# Designing an antibody Fv against ferrous iron transport protein A

The target is ferrous iron transport protein A from an Oscillospiraceae bacterium.

Target sequence: MFLSELRDNQSGVISSLNFDADFARRLSDMGFCNGEKVQKTCTAAFGSPMLYSAKDSEVALRRCDASRIEVTL

Starting Fv, numbered sequentially along each chain: VH: QVQLVETGGGLVQPGGSLRLSCEASEITISDYRMTWVRQAPGKGLEWVSLIIDNGETYLSDSLKGRFTVSRDNSKNTMNLEMNSLRAGDTAVYYCARFTIGRGRNLDVWGQGTTVTVSS VL: AIQLTQSPSSLSASVGDRVTITCQATHDVYKELNWYQQKPGKAPKLLIYDASNLQTGVPSRFSGSGFGTTFTFTISSLQPEDIATYFCHQVSSDSMIFGPGTKVEIK

Modelled complex:
Amino acid sequence: MFLSELRDNQSGVISSLNFDADFARRLSDMGFCNGEKVQKTCTAAFGSPMLYSAKDSEVALRRCDASRIEVTL
Amino acid sequence: QVQLVETGGGLVQPGGSLRLSCEASEITISDYRMTWVRQAPGKGLEWVSLIIDNGETYLSDSLKGRFTVSRDNSKNTMNLEMNSLRAGDTAVYYCARFTIGRGRNLDVWGQGTTVTVSS
Amino acid sequence: AIQLTQSPSSLSASVGDRVTITCQATHDVYKELNWYQQKPGKAPKLLIYDASNLQTGVPSRFSGSGFGTTFTFTISSLQPEDIATYFCHQVSSDSMIFGPGTKVEIK
């Protein structure tokens, strides 16, 4: 399933990042990499951005970017 | 099969009021973000309102103060209360489910209910 | 606020023809552009989301592409049941906007 499909307060483990190398590197620097547990903390009213926590960081992602990250529950 | 059914349309005079209802089947409406969209005769689609799963509501700027969207979870319905109606409010009113997971779009639509504002 | 335009406003084509419709946005919407089909007297139906993703149950003759401000919608081989108006659609941070529509007819 995609990270964007998590309900608020639901967690998943990242299994794939479907981005170019530059963007994938920026996400990895923020703690979004394979095997990392992430939680969706809230979603804006119109569905973007979506707020996620991973380890010690909290990141706002556009819905379209969150839909390119695969997770397992 | 998720179904949305709108009711409450009809003929109303300018300045009048009308209440539309959207009843959902096969889903619990409070689990979803729900919208009203209208279409004037021979015209395109116009977004009217959004109610999100926590109950917060949003209206198109031109309709604020005249329209109110709400939800009745016991009846599994979303409602649109329309006040101070004008000829320009004549349209078919659709309810639709707003999904955000695999794209931000309207994936389920009702058949619509017709509102006619004329003297 | 973002506005959407579509071209052409209407078209007429033969069964089997390739049909292409363009949607233009006044601002960058990345890939977040949807396409809907509305048959006469019916509610709209979602065909394509995020520029190029086919909604479940939609025939493969429908496709979309684009990024940024320019998007295309294509019917690879027009069928009689494809007579409809086609709308592009975008969701912003505080509203939803539809294109004016493109009416497709069989000649």

All structures and effects on binding here are computed predictions, presumably reasonable but not measured.

## The light chain at target R63 and F46

The first mutant is light-chain D50E. The original aspartate, in CDR-L2, forms a salt bridge with target R63. The mutation is predicted to impair binding and is dropped. Glutamate keeps the charge but only grazes R63, and several heavy-chain contacts shift. Its extra methylene probably puts the carboxylate out of position.

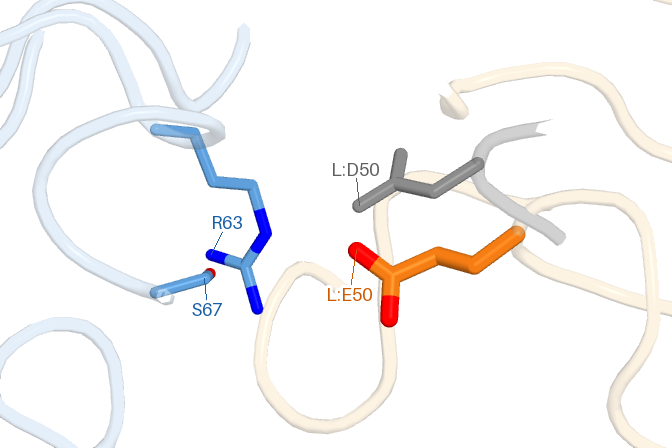
Light-chain D50E near target R63 and S67, with the old side chain gray, the new one orange and target residues blue. Throughout, dashed lines are the polar contacts of just the one model drawn; some don't hold up in repeat predictions, and the text doesn't count them.

Light-chain D94L replaces a CDR-L3 aspartate that just brushes target F46. The result is a large predicted loss. The mutant cannot be placed reliably on the target, and so faint an original contact does not explain why.

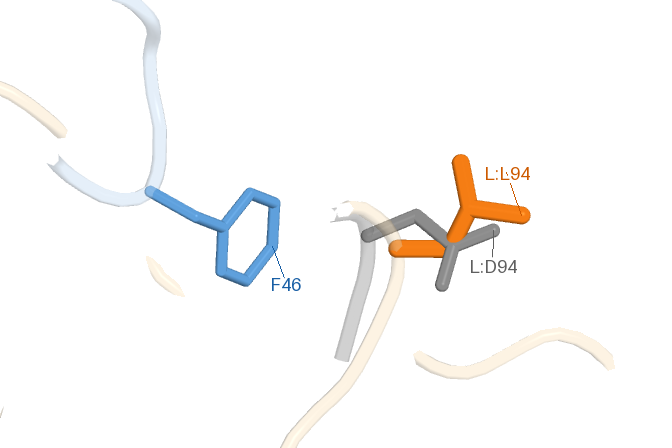
Light-chain D94L beside target F46, overlaid on the earlier pose.

Light-chain D94S changes the same aspartate at the edge of target F46. It is predicted to be tolerated, with no real gain, so the starting design stays. Serine brushes F46 just as lightly. The negative charge seems dispensable, which suggests that leucine's difficulty lies in its bulk or hydrophobicity.

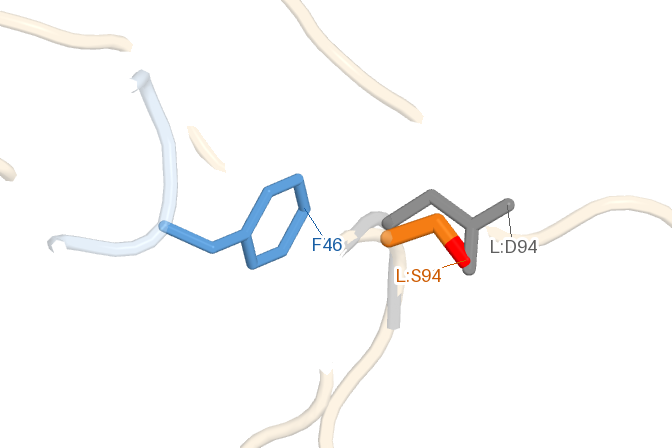
Light-chain D94S beside target F46.

Light-chain E32R reverses the charge of a CDR-L1 glutamate that pairs with target R63 and rests against C64. It is expected to hurt severely. No dependable binding pose emerges, plausibly because attraction to R63 turns into repulsion.

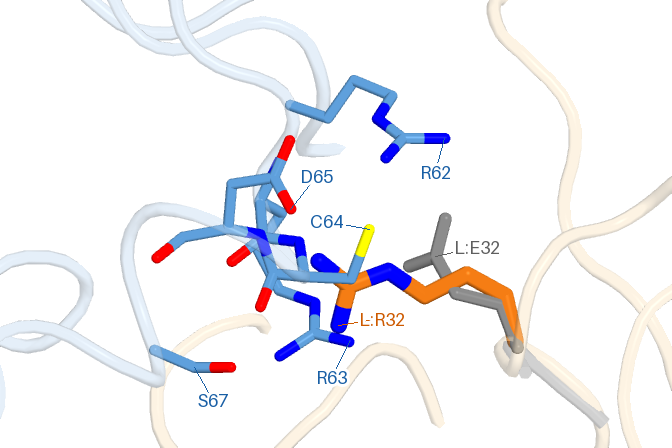
Light-chain E32R near target R62, R63 and C64, overlaid on the earlier pose.

## Around target E5 and the T43–G47 segment

The next mutant is heavy-chain I52T/T99N/G101Q. I52 lies against target A45, T99 has no stable target contact, and the backbone of G101 hydrogen-bonds to target S4. The combination is predicted to improve binding and becomes the best design so far.

T52 keeps the A45 contact, N99 still has no steady partner, and Q101 hydrogen-bonds to the backbone of target E5. Heavy-chain R33 adds a bond to the target T43 backbone and heavy-chain L50 reaches A45, while some CDR-H3 packing is lost. The new hydrogen bonds may account for the gain, but no single mutation can be credited.

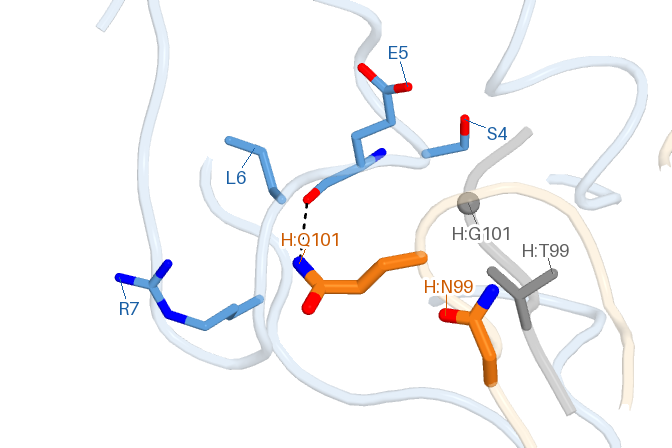
Heavy-chain G101Q and T99N with target S4, E5, L6 and R7.

Heavy-chain R33G/R104L is then combined with light-chain S93F. R33 hydrogen-bonds to the backbone of target T43, A44 and A45. R104 bonds to the target F46 backbone and leans on G47 and R63, while S93 only skims F46. This mutant is predicted to be highly damaging, and its position on the target is uncertain. Neither glycine nor leucine can replace arginine's side-chain hydrogen bonds, a likely cause, though the new phenylalanine may contribute.

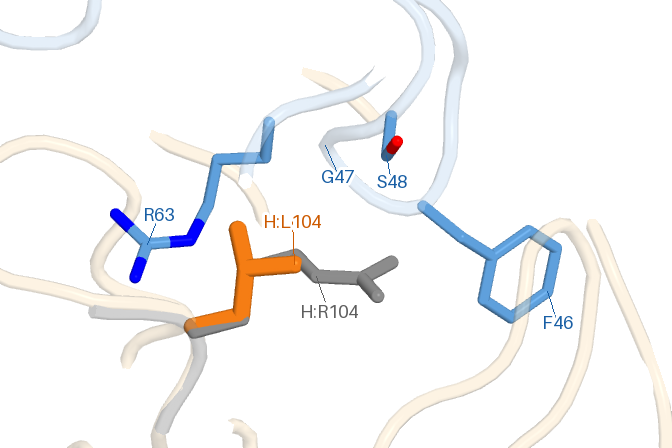
Heavy-chain R104L with target F46, G47, S48 and R63, overlaid on the earlier pose.

Heavy-chain I100R comes with light-chain D94Y. I100 sits against target T43 and G47, and D94 has its glancing contact with F46. The pair is expected to reduce affinity sharply, and no reliable complex is obtained. Arginine may be too long and polar for the isoleucine's place, or tyrosine may share leucine's problem at light-chain 94.

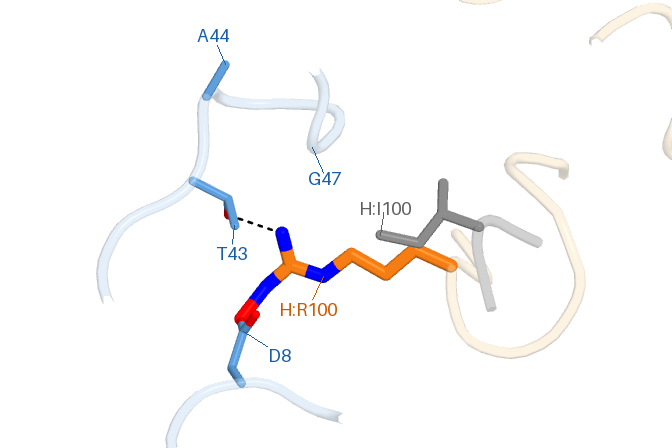
Heavy-chain I100R near target D8, T43, A44 and G47.

Heavy-chain R102Y changes a CDR-H3 arginine that, in the best design so far, hardly reaches target E5. This is a predicted gain, and it is carried forward. Y102 packs against E5, and neighboring heavy-chain Q101 now does too. A flat ring probably covers the glutamate's aliphatic stem better than a flexible arginine does, even though arginine offers the complementary charge.

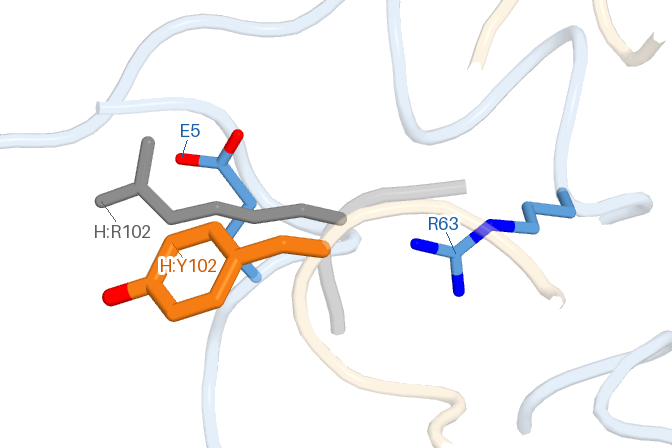
Heavy-chain R102Y with target E5 and R63.

Heavy-chain Y102F removes the hydroxyl from the ring that lies on target E5. The predicted effect is neutral, and tyrosine is retained. Phenylalanine makes the same contact, suggesting that the ring matters more than the hydroxyl.

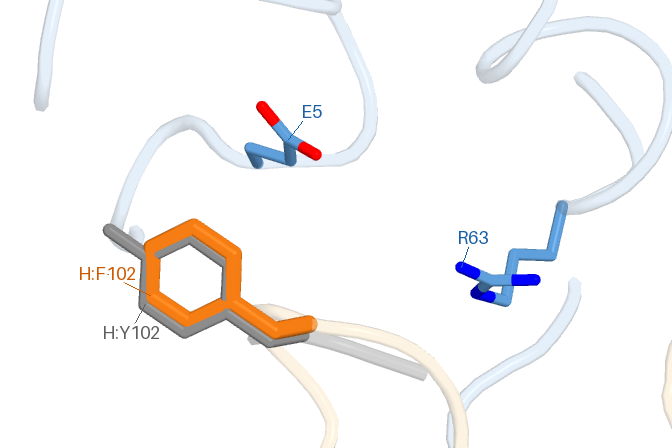
Heavy-chain Y102F with target E5 and R63.

## The target's F46 loop and R63–R68 helix

Heavy-chain R33V is paired with light-chain Y30L. R33 holds the backbone of target T43 through A45, and Y30 rests on target C64. The mutant is predicted to impair binding greatly, and it has no trustworthy pose. Valine's side chain cannot donate hydrogen bonds, which may release that backbone, although the leucine's effect cannot be separated out.

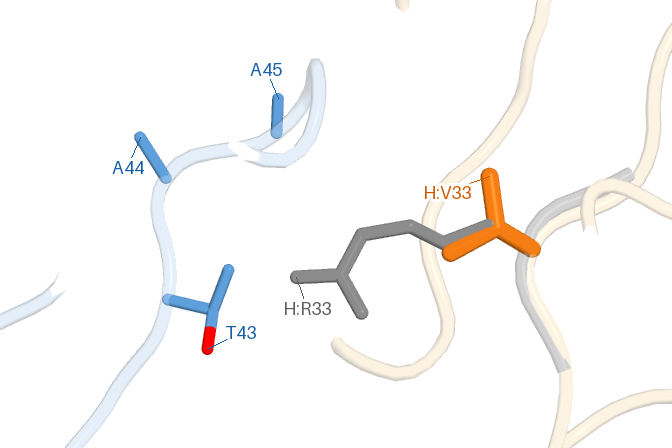
Heavy-chain R33V with target T43, A44 and A45, overlaid on the earlier pose.

Heavy-chain F98E with light-chain Y30F alters two aromatic residues, which touch target F46 and C64 respectively. A large predicted loss follows, with the binding geometry left unresolved. Placing a carboxylate against the hydrophobic F46 ring seems a likelier cause than removing a hydroxyl, but neither mutation is tested alone.

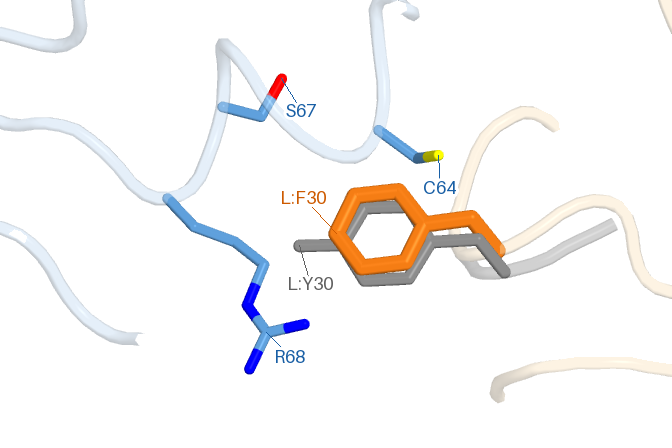
Light-chain Y30F with target C64, S67 and R68, overlaid on the earlier pose.

Light-chain Y30D/S93D replaces the tyrosine on target C64 and the serine at the fringe of target F46. It is predicted to be advantageous, and both mutations join the best design so far.

D30 keeps the C64 contact and forms a salt bridge with target R68, whereas D93 only grazes target F46, S48 and P49. Nearby, light-chain K31 gains a hydrogen bond to target S67, and light-chain D50 recovers its salt bridge with R63, which had lapsed. Added negative charge probably suits this arginine-bearing helix. The contacts point toward D30, but the predicted gain belongs to the pair.

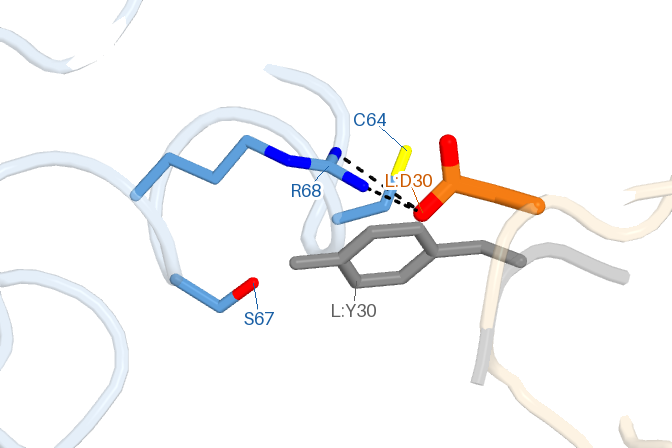
Light-chain Y30D with target C64, S67 and R68.

Light-chain E32Y puts an aromatic ring in place of the glutamate that pairs with target R63 and touches C64. It is expected to hurt considerably. Tyrosine lies against both residues but cannot form the salt bridge. Light-chain D30 also loses target C64 and R68, and light-chain K31 loses S67. Heavy-chain R104 now has its charge close to target R63, so E32 may serve both to hold the helix and to offset these adjacent positive charges.

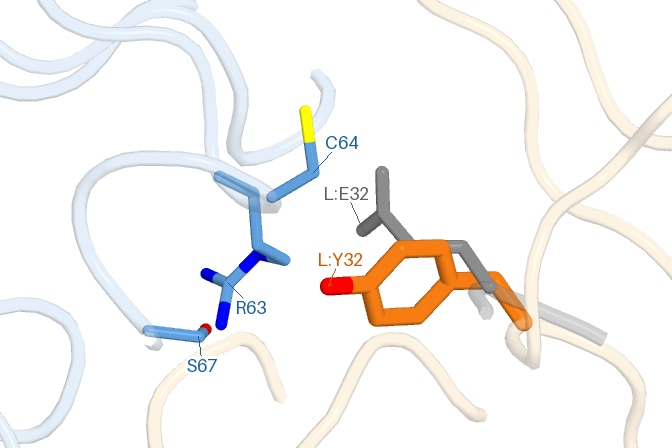
Light-chain E32Y with target R63, C64 and S67.

Heavy-chain R33N/G103P is combined with light-chain D93S. R33 bonds to the target T43–A45 backbone, G103 lightly touches target R63, and D93 skims the F46 loop. The mutant is predicted to be very damaging, and no pose can be assigned with confidence. Asparagine may be too short to stand in for arginine, and proline may distort CDR-H3. The share due to restoring serine is unknown.

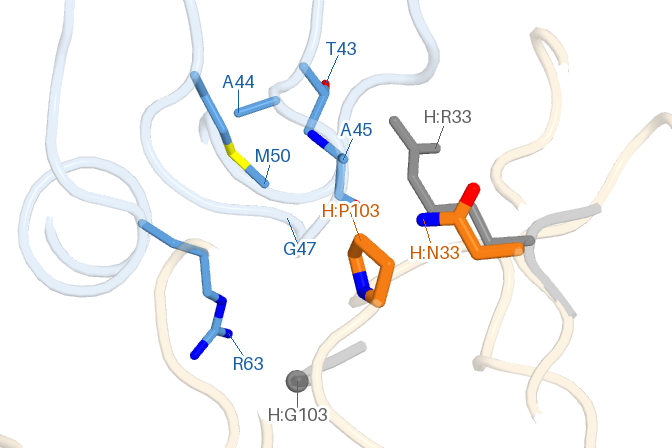
Heavy-chain R33N and G103P with target T43, A44, A45 and R63, overlaid on the earlier pose.

Heavy-chain R104M accompanies light-chain E32V/D94V. R104 bonds to the target F46 backbone and contacts G47 and R63, E32 engages R63 and C64, and D94 brushes F46. Together the mutations are expected to reduce affinity substantially. M104 keeps the packing without the hydrogen bond, V32 has no stable target contact, and V94 remains marginal. The salt bridge from light-chain D30 to target R68 also disappears. Hydrophobic side chains apparently cannot make up for these polar interactions.

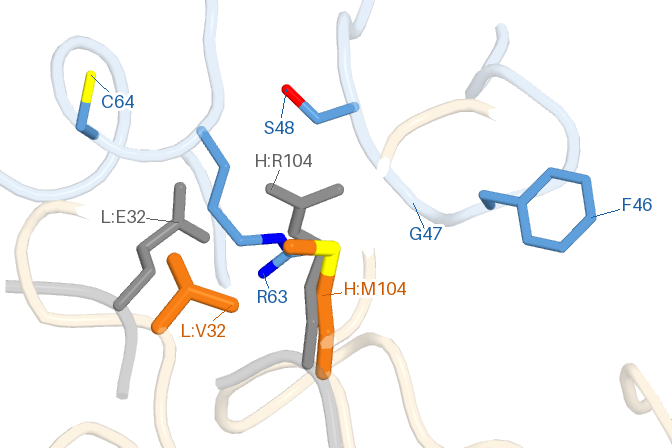
Heavy-chain R104M and light-chain E32V with target F46, G47, R63 and C64.

## The interface as a whole

The best design overall carries heavy-chain I52T/T99N/G101Q/R102Y and light-chain Y30D/S93D. It represents a large predicted gain over the start, and its interface is modelled with confidence.

Final sequence: VH: QVQLVETGGGLVQPGGSLRLSCEASEITISDYRMTWVRQAPGKGLEWVSLITDNGETYLSDSLKGRFTVSRDNSKNTMNLEMNSLRAGDTAVYYCARFNIQYGRNLDVWGQGTTVTVSS VL: AIQLTQSPSSLSASVGDRVTITCQATHDVDKELNWYQQKPGKAPKLLIYDASNLQTGVPSRFSGSGFGTTFTFTISSLQPEDIATYFCHQVSDDSMIFGPGTKVEIK

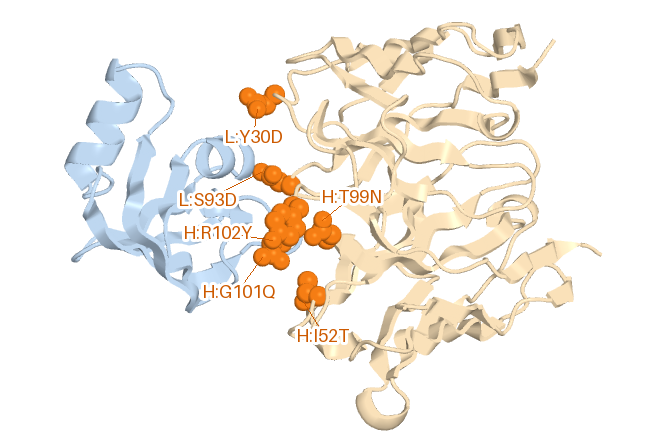
The final complex, with the target pale blue, the binder pale orange and side chains that differ from the start as orange spheres.

At target F46, the predictions favor a hydrophobic pocket, built here from heavy-chain W47, L50, Y58 and F98 and light-chain V91, with heavy-chain T52 and I100 packing on nearby target residues. They also favor long hydrogen-bond donors, heavy-chain R33 and R104, against the target backbone from T43 to F46. The case for keeping these arginines rests on their contacts and on combined mutants.

Along the target's R63–R68 helix, the predictions favor acids of suitable length: glutamate at light-chain 32 and aspartate at light-chain 50 for R63, and probably aspartate at light-chain 30 for R68. At target E5, they favor an aromatic ring at heavy-chain 102, with heavy-chain Q101 bonding to the backbone.

The changes to avoid, by these predictions, are removing or reversing the charge of light-chain E32, lengthening light-chain D50, and placing a bulky hydrophobic residue at light-chain 94, where a small polar one suffices. With less certainty, they also argue against replacing heavy-chain R33 or R104 and against introducing charge at heavy-chain 98 or 100.